# Editing a minibinder against a clostridial TipAS domain protein

The target was a TipAS antibiotic-recognition domain-containing protein from Clostridia, possibly one domain of a longer chain. Its site was mostly helical, combining aromatic and aliphatic side chains with several charged ones.

Target sequence: MKSHETEVRSRWGNTDAYREHEQKTKNYTKEKWTETNDGLMAIFAEFAAVKASGARSDSAEAQALAAKLQAHITENYYTCTGEILAGLGKMYVADERFKNNIDKYGKGTAEFASGAIAIFCGNV

Starting binder, with three helices and 72 residues: MDIVEQMRWLKKNMGAKGIMVAARLIQAGVEQAKKEARAAGLSPKEIEEEAEKARKELMEVFDEIFNDDDDQ

The predicted pose of the binder on its target:
């Protein structure tokens, strides 16, 4: 089986974004990784609550959560540009592993958040 | 630790929680590909083609690492 691991190591291991990520997280304990990821997932729980309230993806509440997600990633992982956030939003619904993780908080949460992110990134 | 070793560490040590961190790593590589394409003077269309190529390459490694059912 041919693995892409060698090519990815060679090409991506020294990128500026990866170095920023590595610098911010190099002293993270397992507990810190869990804490920051739980904070990210809590934002998806808030998306689920906003959806359950009957609000739409273009609502002020949903848009504020897209901004909050962008800020969380920027503060804890690397500078999350609008382009990065837009790509993440698409990825969250494109692969079932990401989608199912988010949908723990309510069916359709990943699609709701993805829609809110797309609107947020198109408006900025 | 390189990006592949970090994805393996995330799977081993965080399980399903590591999946969401891996998504961020993939998108970081996509951003770098776009930055390099812009620096090379590529058109907006060509920049997006390079970004999609990078995304596919990184997703394949993610699939290999986080696909633990051995159905490959």
């Amino acid at each position: 089986m041919k693995s892409h691991e060698t090519e990815v190591r060679s090409r991506w291991g020294n990128t500026d974004a990866y170095r920023e990520h590595e610098q911010k997280t190099k002293n993270y304990t397992k507990e810190k990784w869990t804490e920051t990821n739980d904070g990210l997932m809590a934002i998806f729980a808030e998306f689920a609550a906003v959806k359950a309230s009957g609000a739409r993806s273009d609502s002020a509440e949903a848009q504020a959560l897209a901004a909050k997600l962008q800020a969380h990633i920027t503060e804890n992982y690397y500078t999350c540009t609008g382009e990065i956030l837009a790509g993440l939003g698409k990825m969250y619904v494109a692969d079932e592993r990401f989608k199912n993780n988010i949908d723990k908080y309510g069916k359709g949460t990943a699609e709701f958040a993805s829609g809110a992110i797309a609107i947020f990134c198109g408006n900025v | 630790m390189d990006i592949v070793e970090q994805m393996r560490w995330l799977k081993k040590n965080m399980g399903a929680k590591g999946i969401m961190v891996a998504a961020r790593l993939i998108q970081a590589g996509v951003e770098q590909a776009k930055k390099e394409a812009r620096a090379a003077g590529l058109s907006p269309k060509e920049i997006e083609e390079e970004a999609e190529k990078a995304r596919k390459e990184l997703m394949e490694v993610f699939d290999e690492i986080f696909n633990d059912d051995d159905d490959q």

Nothing here was measured; every structure and outcome was computed. Each candidate was made from the best design so far, the parent, and its edits were carried forward only where stated.

## Glutamate 31 to methionine

Binder Glu31, in helix 2, touched target Ile84 near the like-charged Glu83. Introducing methionine left predicted affinity essentially unchanged. Met31 contacted both residues, suggesting that the repulsion had cost little.

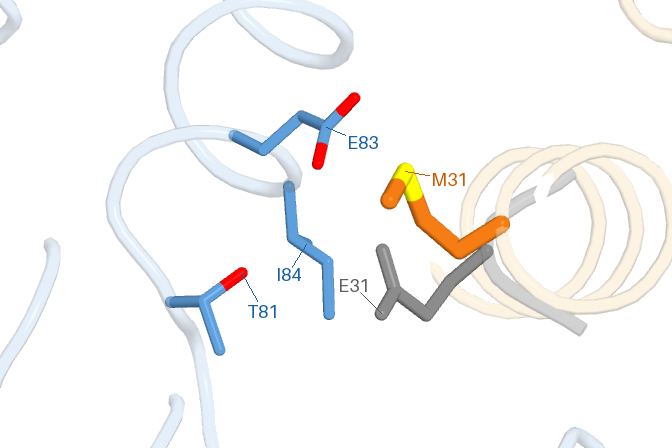
Glutamate 31 (gray) to methionine (orange), with target Thr81, Glu83 and Ile84 in blue. Throughout, dashed lines are the polar contacts of just the one model drawn; only those that persist from model to model count as bonds in the text.

## Arginine 8 to tyrosine, glutamate 57 to histidine

Binder Arg8 (helix 1) and Glu57 (helix 3) formed salt bridges with target Glu5 and Arg11, respectively. With both edits applied, modelled binding was maintained. The replacements hydrogen-bonded to target Glu5 and Glu7, perhaps offsetting the lost bridges.

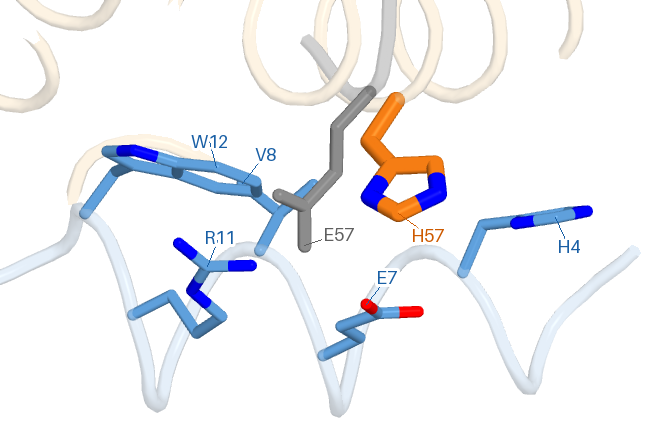
Glutamate 57 to histidine, with target Glu7, Arg11 and Trp12.

## Arginine 8 to leucine, glycine 29 to serine

Binder Arg8 paired with target Glu5, while binder Gly29, in helix 2, grazed target Trp12. The edits yielded a binder expected to grip about as firmly as the parent. Leucine gave up the salt bridge, but serine rested against Trp12, possibly compensating.

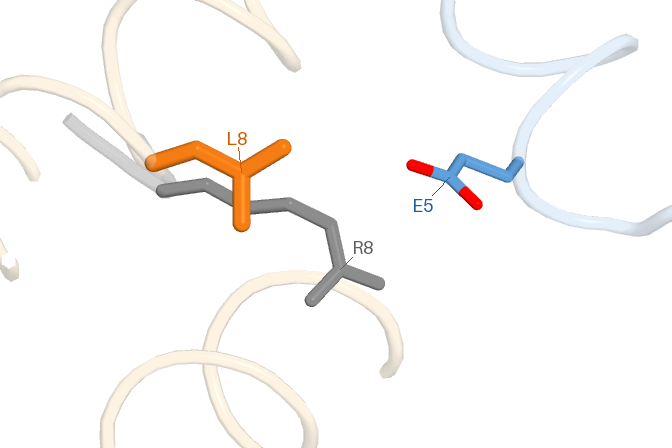
Arginine 8 to leucine, with target Glu5.

## Isoleucine 3 to methionine, glycine 29 to arginine

Binder Ile3, in helix 1, lay against target Tyr18, and Gly29 offered little contact. Incorporating both edits was not predicted to alter affinity appreciably. Both replacements reached target Trp12, though arginine also approached target Arg11, a potentially repulsive neighbour.

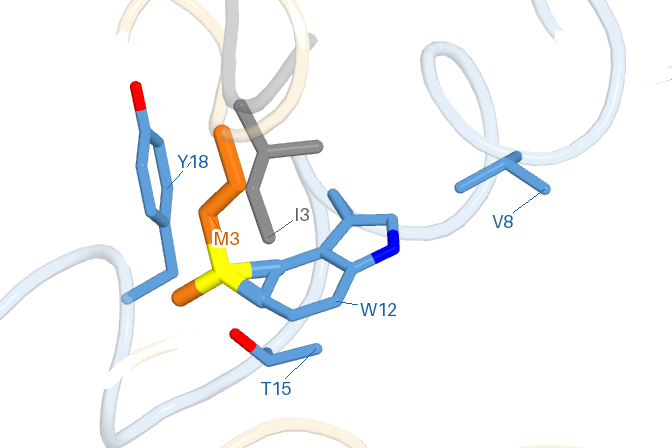
Isoleucine 3 to methionine, with target Trp12 and Tyr18.

## Aspartate 63 to asparagine

Binder Asp63, in helix 3, formed a salt bridge with target Arg97 near target Asp95. Introducing asparagine left computed affinity about the same. The neutral amide hydrogen-bonded to Arg97, so the lost attraction and lost repulsion may have balanced.

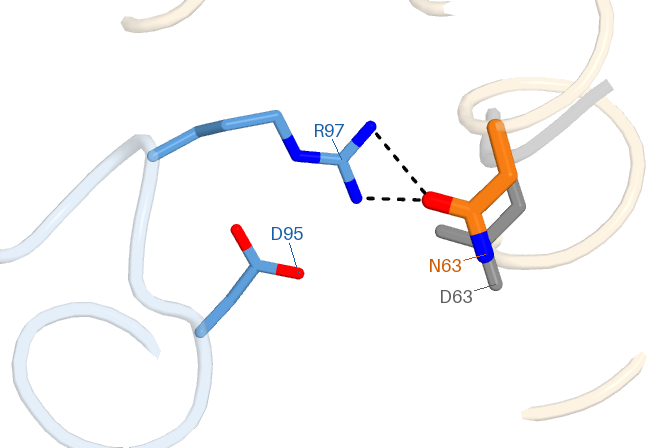
Aspartate 63 to asparagine, with target Asp95 and Arg97.

## Alanine 16 to leucine, asparagine 67 to phenylalanine

Binder Ala16 (helix 2) and Asn67 (a loop) only brushed target Asn101 and Arg97, respectively. With both edits applied, predicted binding held steady. Leucine found no lasting partner, and phenylalanine leaned on Arg97 without evident benefit.

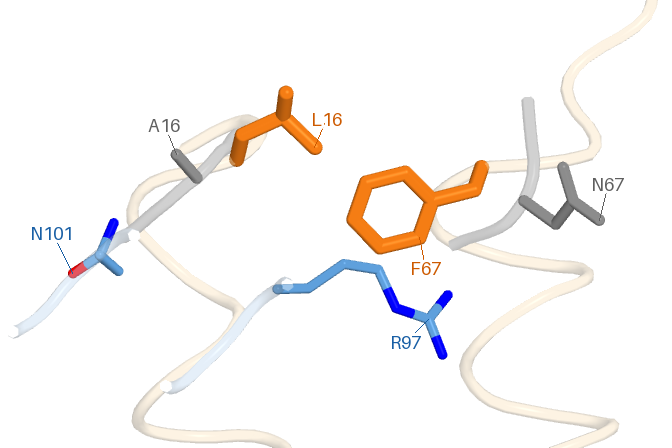
Asparagine 67 to phenylalanine and alanine 16 to leucine, with target Arg97 and Asn101.

## Alanine 28 to threonine, leucine 58 to tyrosine

Binder Ala28 (helix 2) touched target Ala17 and Tyr78; binder Leu58 (helix 3) touched target Val8 and Trp12. The edits yielded a modelled grip much like the parent's. Both larger side chains kept the same partners, suggesting that their bulk was merely tolerated.

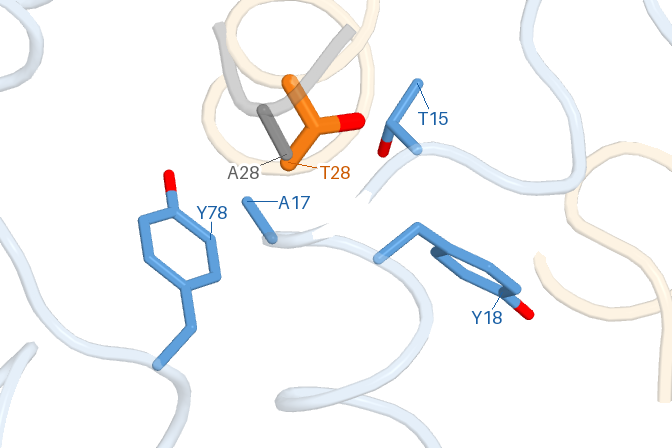
Alanine 28 to threonine, with target Ala17 and Tyr78.

## Alanine 16 to glycine, glutamate 57 to aspartate

Binder Ala16 skimmed target Asn101, and binder Glu57 paired with target Arg11. Incorporating both edits hardly altered expected affinity. The shorter aspartate lost the salt bridge, again suggesting that it was dispensable.

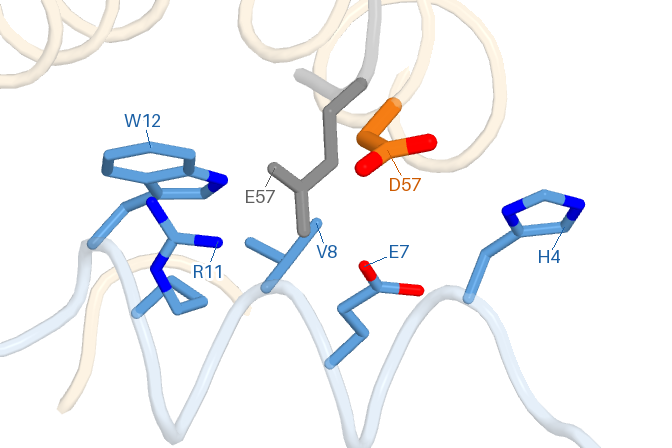
Glutamate 57 to aspartate, with target Glu7 and Arg11.

## Arginine 24 to methionine

Binder Arg24, in helix 2, sat against target Ile73, Tyr77 and Tyr78, its backbone hydrogen-bonding to Tyr78. Introducing methionine increased predicted affinity, and this candidate became the parent. Met24 kept those contacts and added target Leu88, while binder Val21 gained target Tyr77. These largely nonpolar surroundings probably suited a flexible, uncharged side chain, since burying arginine without an acidic partner is costly.

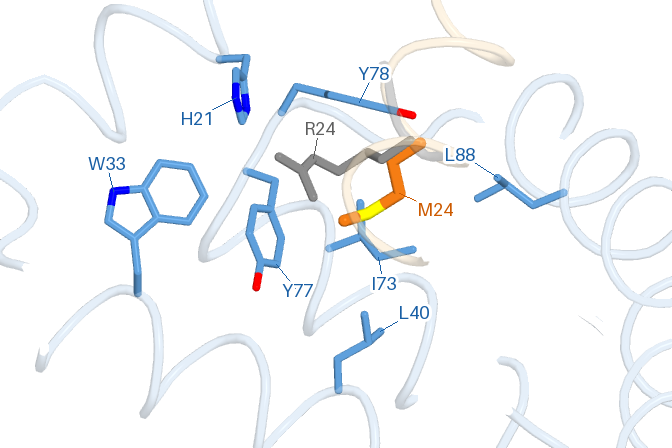
Arginine 24 to methionine, with target Ile73, Tyr77, Tyr78 and Leu88.

## Glutamine 27 to glutamate

Binder Gln27, in helix 2, contacted target Ile84, Gly87, Leu88 and Met91. With glutamate in place, computed binding was maintained. It kept all of these partners but Ile84, perhaps because its shape resembled glutamine's.

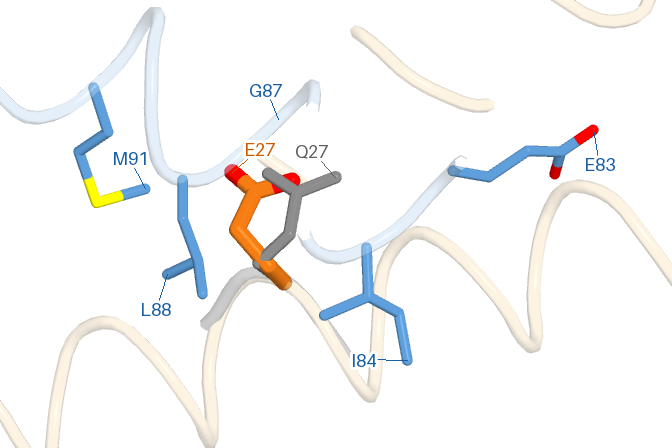
Glutamine 27 to glutamate, with target Ile84, Gly87, Leu88 and Met91.

## Methionine 1 to lysine, aspartate 63 to tyrosine

The backbone of the binder's terminal Met1 hydrogen-bonded to target Glu22, and binder Asp63 paired with target Arg97. The edits yielded a binder predicted to grip more firmly, and both were carried forward. Lysine added a backbone hydrogen bond to target Tyr18, while tyrosine packed against and hydrogen-bonded to target Asp95. Binder Met24 also reached target Leu40. Any of these might have helped, but neither edit was tested alone.

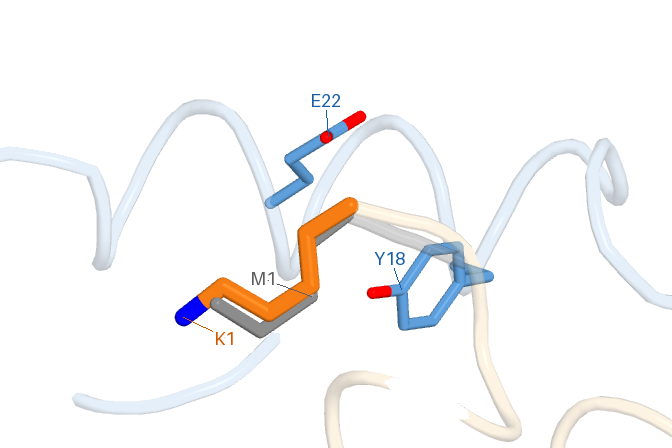
Methionine 1 to lysine, with target Tyr18 and Glu22.

## Aspartate 2 to phenylalanine, aspartate 68 to glycine

Both binder residues lay in loops. Asp2 made a salt bridge to target Arg9 and a backbone hydrogen bond to target Tyr18; Asp68 had no stable partner. Incorporating the edits reduced modelled affinity. Phenylalanine still touched target Arg9 and Gly13 but lost both polar bonds. That was a plausible cause, although the glycine's effect could not be separated.

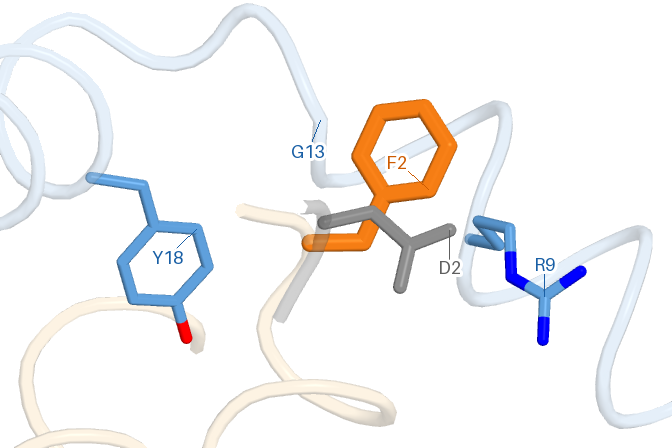
Aspartate 2 to phenylalanine, with target Arg9, Gly13 and Tyr18.

## Isoleucine 3 to valine

Binder Ile3 rested on target Gly13 and Tyr18. Introducing valine left expected affinity about the same. It kept both partners and formed a backbone hydrogen bond with Gly13, perhaps offsetting the bonds to Tyr18 that binder Lys1 and Asp2 lost.

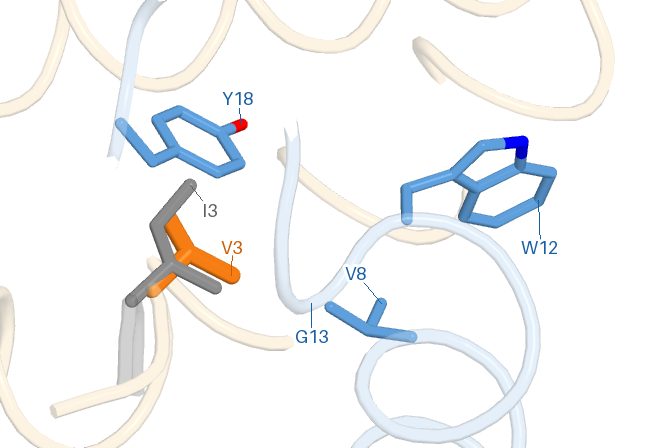
Isoleucine 3 to valine, with target Gly13 and Tyr18.

## Glutamine 27 to tyrosine

Binder Gln27 still lay against target Ile84, Gly87, Leu88 and Met91. With tyrosine in place, predicted binding was greatly reduced. Contact with Ile84 disappeared, but glutamate had lost that harmlessly. The bulky ring more likely disturbed the fit of helix 2, where binder Met20 lost target Phe98 and binder Met24 lost target Leu40.

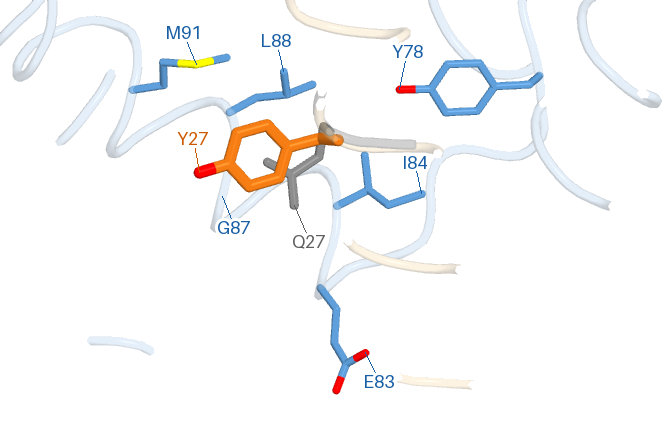
Glutamine 27 to tyrosine, with target Ile84, Gly87, Leu88 and Met91.

## Isoleucine 3 to leucine, glutamine 27 to threonine

Binder Ile3 touched target Gly13 and Tyr18, and binder Gln27 spanned target Ile84 to Met91. The edits yielded a computed grip about as firm as the parent's. Leucine exchanged Gly13 for target Trp12, and threonine lost Met91. Position 27 apparently tolerated a smaller side chain.

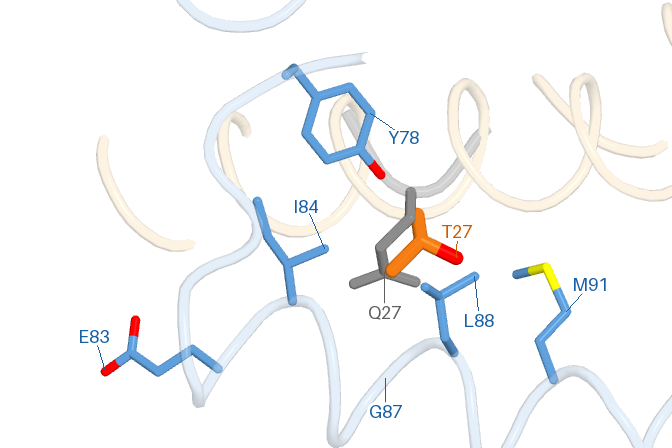
Glutamine 27 to threonine, with target Ile84, Gly87, Leu88 and Met91.

## Glutamate 31 to aspartate, valine 61 to isoleucine

Binder Glu31 touched target Glu83 and Ile84, while binder Val61, in helix 3, touched target His4, Glu5 and Val8. Incorporating both edits boosted predicted affinity, making this candidate the parent. Aspartate stayed near Glu83 but no longer pressed against it, and isoleucine kept Glu5 and Val8. Eased repulsion or fuller nonpolar packing may have contributed, but the contacts offered no clear explanation, and neither edit was isolated.

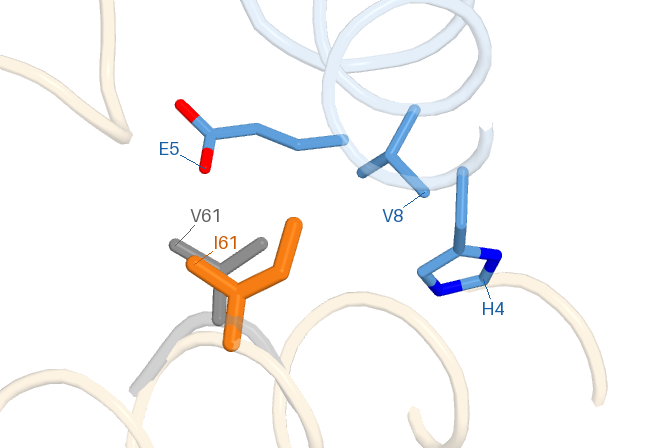
Valine 61 to isoleucine, with target His4, Glu5 and Val8.

## Isoleucine 26 to methionine, phenylalanine 66 to tyrosine

Binder Ile26 (helix 2) touched target Met91, and the backbone of binder Phe66 (helix 3) hydrogen-bonded to target Arg97. Introducing both edits decreased modelled affinity. Methionine added target Phe98, but tyrosine lost the hydrogen bond. Binder Met20, Val21 and Met24 also lost contacts, suggesting that one or both edits unsettled helix 2.

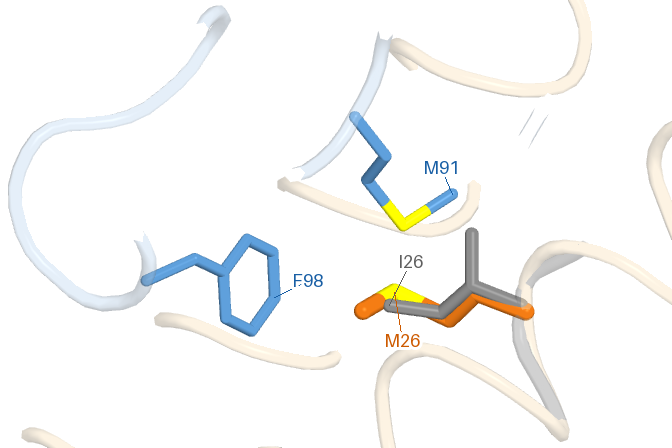
Isoleucine 26 to methionine, with target Met91 and Phe98.

## The final design

The best design combined methionine 1 to lysine, arginine 24 to methionine, glutamate 31 to aspartate, valine 61 to isoleucine and aspartate 63 to tyrosine. It was predicted to bind far better than the start, with a confidently modelled interface.

Final sequence: KDIVEQMRWLKKNMGAKGIMVAAMLIQAGVDQAKKEARAAGLSPKEIEEEAEKARKELMEIFYEIFNDDDDQ

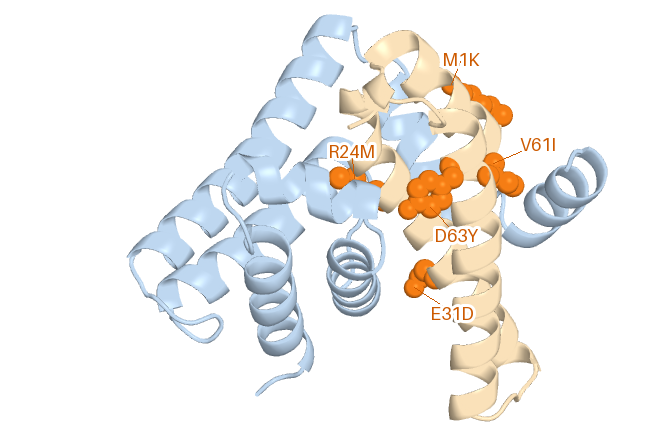
The final complex, with the target pale blue, the binder pale orange and the changed side chains as orange spheres.

## What this target wanted

The predictions favored a nonpolar face on binder helix 2. Met20 sat among target Met41, Phe44, Tyr92, Phe98 and Ile102, and binder Met24 among target Leu40, Ile73, Tyr77, Tyr78 and Leu88. Methionine at 24 was the only gain traced to a single edit. Binder position 27 accepted modestly sized glutamine, glutamate or threonine.

Around that face, the favored binder had an acid at 2 facing target Arg9, a nonpolar side chain at 3 against target Tyr18, and two pairs of edits supported only jointly: Lys1 with Tyr63, and Asp31 with Ile61. Salt bridges from binder positions 8 and 57 appeared optional.

The predictions argued most strongly against tyrosine at binder position 27, and also against Phe2 combined with Gly68 and Met26 combined with Tyr66.